An antibody Fv against a bacterial DUF7508 protein

The target is a bacterial DUF7508 domain-containing protein, or possibly one domain of it. Its site consists mostly of loops, bordered by strand and helix residues.

Target sequence: MAVRMTKSWRPLTALEVDGLAGHLGVFQLGNDDGDIVQIGCANARTRFGLREMLRAALAEPPHGATCFRIESTMAYRTRYTELLQAYWHDHATLPPGNDDDPDRLGRLRPA

Starting Fv: VH: EVQLVESGGGLVQPGGSLRLSCAASGFTFSSYSIHWVRQAPGKGLEWVASINLKRGSTSYADSVKGRFTISADTSKNTAYLQMNSLRAEDTAVYYCARARNSYDPDVKDYTLVYWGQGTLVTVSS VL: DIQMTQSPSSLSASVGDRVTITCRASQSIDNFLAWYQQKPGKAPKLLIYSASTLKSGVPSRFSGSRSGTDFTLTISSLQPEDFATYYCQQALSLPATFGQGTKVEIK

The two are predicted to dock like this:
Amino acid sequence: MAVRMTKSWRPLTALEVDGLAGHLGVFQLGNDDGDIVQIGCANARTRFGLREMLRAALAEPPHGATCFRIESTMAYRTRYTELLQAYWHDHATLPPGNDDDPDRLGRLRPA
Amino acid sequence: EVQLVESGGGLVQPGGSLRLSCAASGFTFSSYSIHWVRQAPGKGLEWVASINLKRGSTSYADSVKGRFTISADTSKNTAYLQMNSLRAEDTAVYYCARARNSYDPDVKDYTLVYWGQGTLVTVSS
Amino acid sequence: DIQMTQSPSSLSASVGDRVTITCRASQSIDNFLAWYQQKPGKAPKLLIYSASTLKSGVPSRFSGSRSGTDFTLTISSLQPEDFATYYCQQALSLPATFGQGTKVEIK
Repeated sequence: MAVRMTKSWRPLTALEVDGLAGHLGVFQLGNDDGDIVQIGCANARTRFGLREMLRAALAEPPHGATCFRIESTMAYRTRYTELLQAYWHDHATLPPGNDDDPDRLGRLRPA
Repeated sequence: EVQLVESGGGLVQPGGSLRLSCAASGFTFSSYSIHWVRQAPGKGLEWVASINLKRGSTSYADSVKGRFTISADTSKNTAYLQMNSLRAEDTAVYYCARARNSYDPDVKDYTLVYWGQGTLVTVSS
Repeated sequence: DIQMTQSPSSLSASVGDRVTITCRASQSIDNFLAWYQQKPGKAPKLLIYSASTLKSGVPSRFSGSRSGTDFTLTISSLQPEDFATYYCQQALSLPATFGQGTKVEIK
């Protein structure tokens, strides 16, 4: 698995999101500029995994999000931290959607 | 607001030189690649050159290799196209454009999201 | 280099018509395909990226689709402001390459 997520961007639409499986994993939200605006994960407490998380983003797109990409993985906690660290290496900050609530998911800091 | 403003176009004799500028604002200059695309009168779009500041890489169309040089000054948020040994077929409106974010090493996306209004270069005796 | 074959080169249509423009890539480009609108004397304007993602602010009557290496731009109900030249562009690799353009004219 590459350090940075290499999956192609998908449109943030009902058609694309409703077609997702409810797996656990990580996601990124992006805008028209190709900027990552939020990094998140679907942990074991979600009812429908990644689909549930992206339905929330579709209903209220954070920071101009127009597209998303995902990785399904049971190692979602480690992968989530790895993606944030790669972003920090590239930008010296968190994505704007993560700055709004850096502790919401409890996944930003390693245990 | 993202803005790209080209300047430096004009009339030049064959064999001459000209330097175009692309002043950028409204975004972190080093996070995106800058591209030059030209359009000859009544013709379609032709990609000319690009610079990616994060990777330190440049690329050129075969038609301009060895004659054109793309560069940038990050302190001025400005990209340049030095055009030497100009030919009549280089006559075009030259646009600068900003691609989608391209720091992802395994996925490259050369979609040109923002464009300047262009500057006309005419190469004529 | 990846070649983009765009058709038709021109078409005439009336306000309210459904317009379809196609591009074919000479090899796989996944979904790295953009559509641009250009009016006379103006720079191209991005409409659609990633084959089907509508850029923010572009009217919903524009849509894009992909079938293998064939790509389609559709305008569901043509408006007076849509008379322009349209270009596709493969965005996977350099040199970036464009279709030759499709001029959409008022009938």

Numbering runs sequentially along each chain, and residues without a heavy-chain or light-chain label belong to the target. Nothing here is measured: the structures are predicted, and each outcome reflects how a model rates the interface.

At the start, heavy-chain Tyr32 and Asn101 hydrogen-bond to Asp35, heavy-chain Arg98 forms a salt bridge with Asp33, and light-chain Tyr49, Lys55 and Ser56 meet Asp32. Each mutant is compared with its parent, the best design so far.

Heavy-chain Y32R, N101K and Y103F together rank higher than the starting design. Heavy-chain Arg32 and Lys101 replace neutral hydrogen bonds to Asp35 with salt bridges, and the arginine also pairs with Asp33. The pose shifts, and the ring at heavy-chain 103, stripped of its hydroxyl, leaves His91 to lie against Trp9, Gly30, Gly34, Asp35, Ile36 and Cys67. Charge pairing and nonpolar burial may both contribute. This mutant becomes the parent.

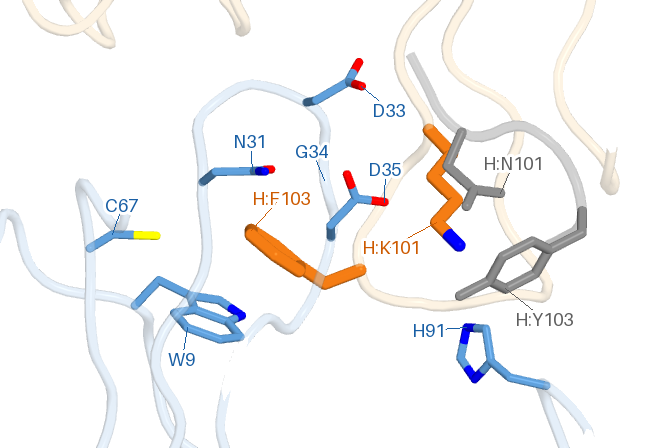
Heavy-chain Y103F and N101K near target Trp9, Asp35 and His91, with the old binder laid onto the new pose, old side chains gray, new ones orange and target residues blue. These views use one predicted model apiece and draw its polar contacts as dashes; the text counts only contacts that most of the models share.

Heavy-chain L53V with light-chain D30S and T53N leaves predicted affinity about the same. None of these positions holds a steady contact before or after, which probably explains the indifference. The parent is kept.

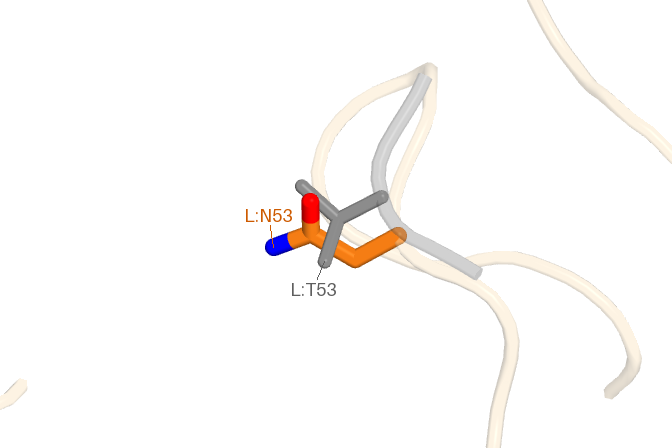
Light-chain T53N, with no target residue near enough to draw.

Heavy-chain A99Y and R100L with light-chain K55L rank far lower. In the parent, heavy-chain Arg100 hydrogen-bonds to the Asp32 backbone, light-chain Lys55 rests against Asp32, and heavy-chain Ala99 grazes Asp33. The mutant cannot be placed reliably, but losing positive charge beside aspartates and inserting a bulky ring are both plausible costs.

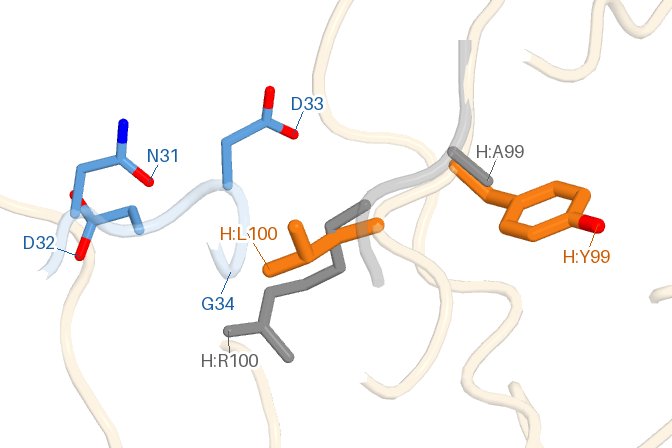
Heavy-chain R100L and A99Y, laid onto the parent's pose, beside target Asp32 and Asp33.

Heavy-chain V113L with light-chain F32Y and T53N outperforms the parent in silico. Where valine only brushed Asp32 and Asp33, the longer heavy-chain Leu113 packs against Asp33. Light-chain Tyr32 makes no steady contact, and light-chain Asn53 just reaches Trp9. A closer fit from leucine is a reasonable inference, though it is not tested alone. All three substitutions carry forward.

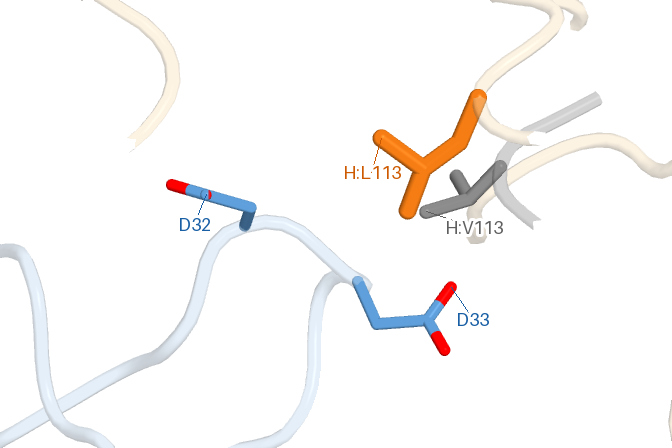
Heavy-chain V113L beside target Asp32 and Asp33.

With heavy-chain R32Y and K101N and light-chain K55R, predicted affinity is far lower. The reversions trade salt bridges to Asp33 and Asp35 for neutral hydrogen bonds to Asp35, while light-chain Arg55 keeps little of lysine's contact with Asp32. Heavy-chain Phe103 also leaves Trp9, Gly30 and Gly34 for His91, suggesting that the charged residues help seat the ring.

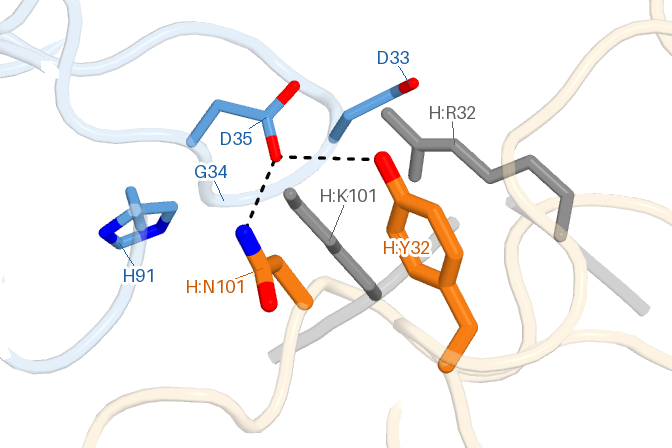
Heavy-chain K101N and R32Y with target Asp33, Gly34, Asp35 and His91.

Heavy-chain D106L, L113K and Y114I make the Fv much less likely to bind, by the model, and leave its pose uncertain. They replace, respectively, a salt-bridge partner of Arg4, the leucine against Asp33 and a tyrosine at the fringe of Asp33. Adding a positive charge near the acidic loop is evidently not enough to offset these changes.

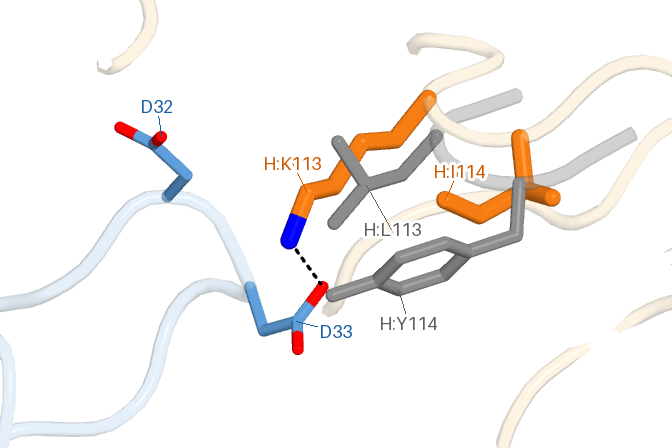
Heavy-chain L113K and Y114I near target Asp32 and Asp33.

Heavy-chain S33Y and D106N with light-chain D30S rank higher and give the new parent. The contacts do not readily explain why. Heavy-chain Tyr33 and light-chain Ser30, like their predecessors, have no steady partner, and heavy-chain Asn106 gives up the salt bridge to Arg4. Heavy-chain Arg32 loses its bridge to Asp35, while heavy-chain Leu113 gains contact with Asp32. Shedding a negative charge may suit this acidic site.

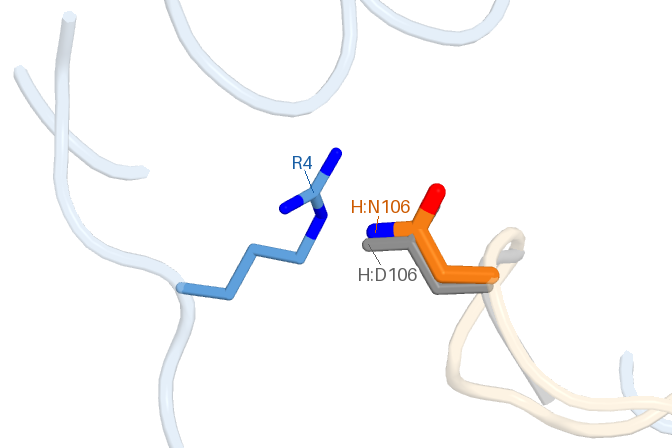
Heavy-chain D106N beside target Arg4.

The mutant carrying heavy-chain R32H, K101S and Y114V underperforms by a wide margin in silico. The parent's arginine pairs with Asp33 and its lysine with Asp35, roles that mostly neutral histidine and short serine are unlikely to fill. The tyrosine bordering Asp33 also goes. With no dependable pose, the explanation remains tentative.

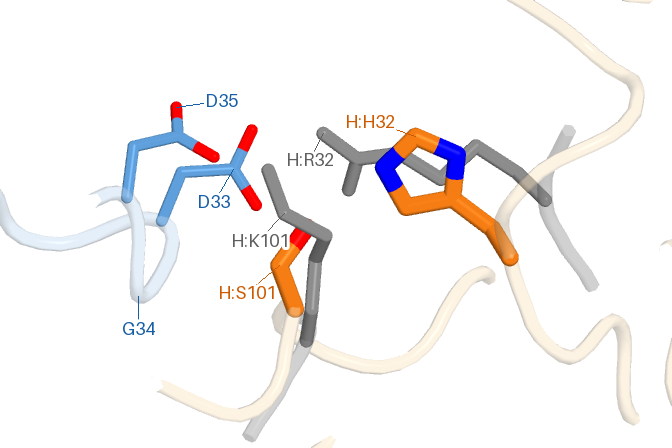
Heavy-chain K101S and R32H with target Asp33, Gly34 and Asp35.

Heavy-chain R98F and S102D with light-chain S56T sharply lower predicted affinity. Phenylalanine cannot reproduce arginine's salt bridge to Asp33, and the new aspartate puts negative charge where serine skirted Gly34, within the acidic loop. Threonine's extra methyl might also disturb the hydrogen bonding of light-chain Ser56 to Asp32. These are inferences from the parent, since the mutant's placement is unresolved.

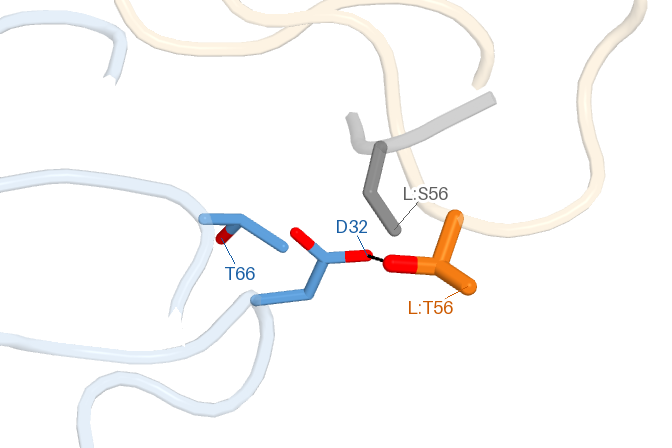
Light-chain S56T beside target Asp32 and Thr66.

Combining heavy-chain R32H and Y114M with light-chain Y49H gives a mutant that ranks far lower. Neither new heavy-chain residue holds a steady contact, so the arginine's bridge to Asp33 is lost. Light-chain His49 only skims Asp32, where tyrosine packed, and light-chain Ser56 loses its side-chain hydrogen bond there. Heavy-chain Lys101 picks up a bridge to Asp33, apparently too little to compensate.

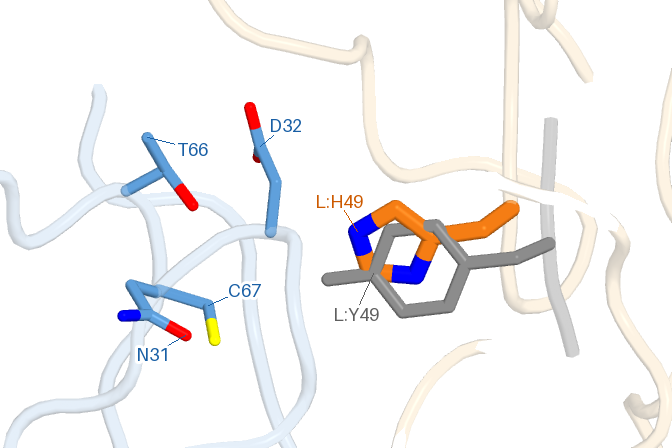
Light-chain Y49H with target Asn31, Asp32, Thr66 and Cys67.

Heavy-chain F103V, L113I and Y114K greatly underperform the parent in silico. The pose shifts, and valine makes only glancing contacts in place of the ring's broad packing around Trp9 and Cys67. Heavy-chain Ile113 keeps Asp32 but not Asp33, and heavy-chain Lys114 finds no steady partner. Heavy-chain Arg32 regains its bridge to Asp35, so lost packing seems to outweigh the polar gains.

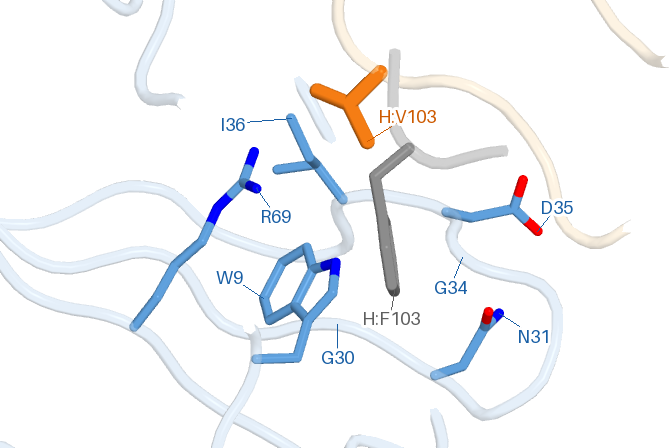
Heavy-chain F103V among target Trp9, Gly30, Gly34, Asp35 and Arg69.

With heavy-chain R32Q and Y114P and light-chain S56A, the model finds binding far less likely and offers no trustworthy pose. Glutamine lacks the charge that paired with Asp33, alanine lacks the hydroxyl that bonded to Asp32, and proline may distort the base of CDR-H3. Every mutant replacing heavy-chain Tyr114 has fallen steeply despite that residue's marginal contact, but each also alters direct contacts elsewhere.

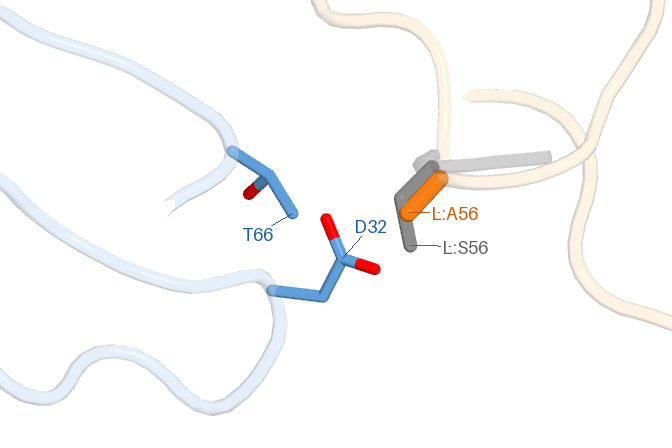
Light-chain S56A, laid onto the parent's pose, near target Asp32 and Thr66.

For heavy-chain R98G and L113V with light-chain L54S, predicted affinity is much lower. Glycine removes a salt bridge to Asp33, and valine shortens the side chain lying against Asp32 and Asp33. Light-chain Leu54 scarcely reaches Asp32, though it may support its own loop. The modelled complex is too uncertain to show new contacts.

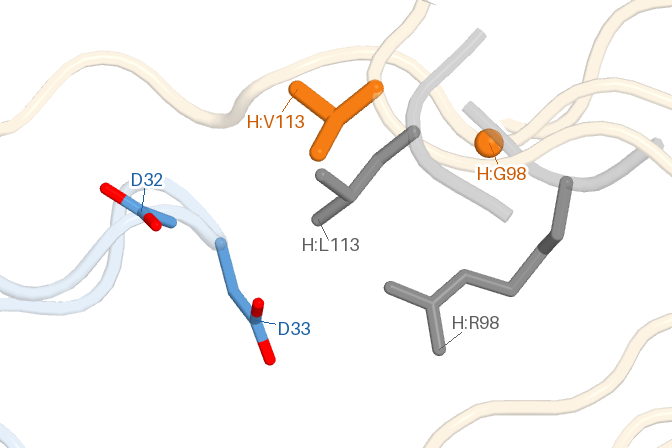
Heavy-chain L113V and R98G beside target Asp32 and Asp33.

Heavy-chain F103V and P105Y with light-chain Y49L rank far below the parent. They remove the ring against Trp9, the proline against Arg4 and Asp90, and the tyrosine against Asp32. No reliable pose emerges, perhaps because packing is disturbed in several regions at once.

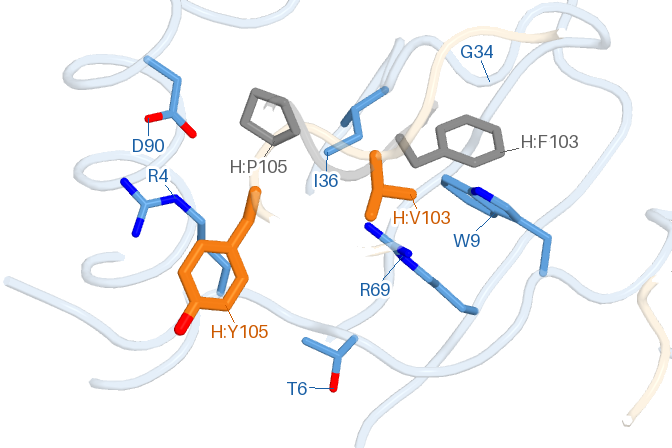
Heavy-chain F103V and P105Y with target Arg4, Trp9, Ile36 and Asp90.

The best design overall carries heavy-chain Y32R, S33Y, N101K, Y103F, D106N and V113L with light-chain D30S, F32Y and T53N. It ranks far higher than the starting Fv, and its interface is predicted with confidence.

Final Fv: VH: EVQLVESGGGLVQPGGSLRLSCAASGFTFSSRYIHWVRQAPGKGLEWVASINLKRGSTSYADSVKGRFTISADTSKNTAYLQMNSLRAEDTAVYYCARARKSFDPNVKDYTLLYWGQGTLVTVSS VL: DIQMTQSPSSLSASVGDRVTITCRASQSISNYLAWYQQKPGKAPKLLIYSASNLKSGVPSRFSGSRSGTDFTLTISSLQPEDFATYYCQQALSLPATFGQGTKVEIK

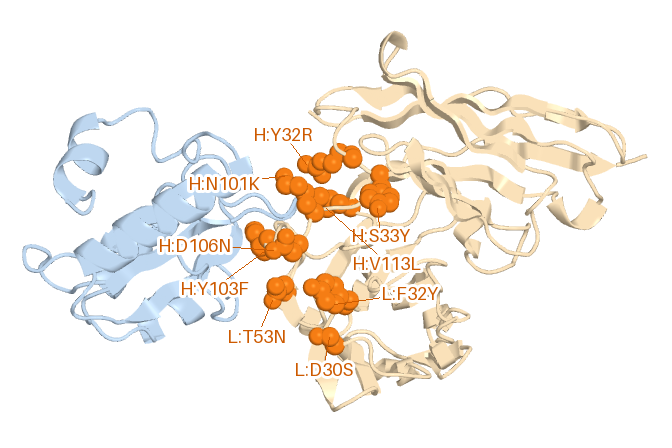
The final complex, with the target pale blue, the binder pale orange and side chains that differ from the start as orange spheres.

Against this target, the predictions favor positive side chains placed around the acidic loop: heavy-chain Arg32 and Arg98 paired with Asp33, heavy-chain Lys101 with Asp35, and heavy-chain Arg100 bonded to the Asp32 backbone. They favor nonpolar packing alongside, with phenylalanine at heavy-chain 103 against Trp9 and Cys67, proline at heavy-chain 105 against Arg4 and Asp90, and leucine at heavy-chain 113 against Asp32 and Asp33. Light-chain Tyr49 and Lys55, with the hydroxyl of light-chain Ser56, complete the setting for Asp32.

The predictions disfavor mutants that neutralize those basic residues, add an acid beside the loop, shrink the packing side chains or replace heavy-chain Tyr114. Because the substitutions come in groups, this overall pattern is better supported than the role of any single residue.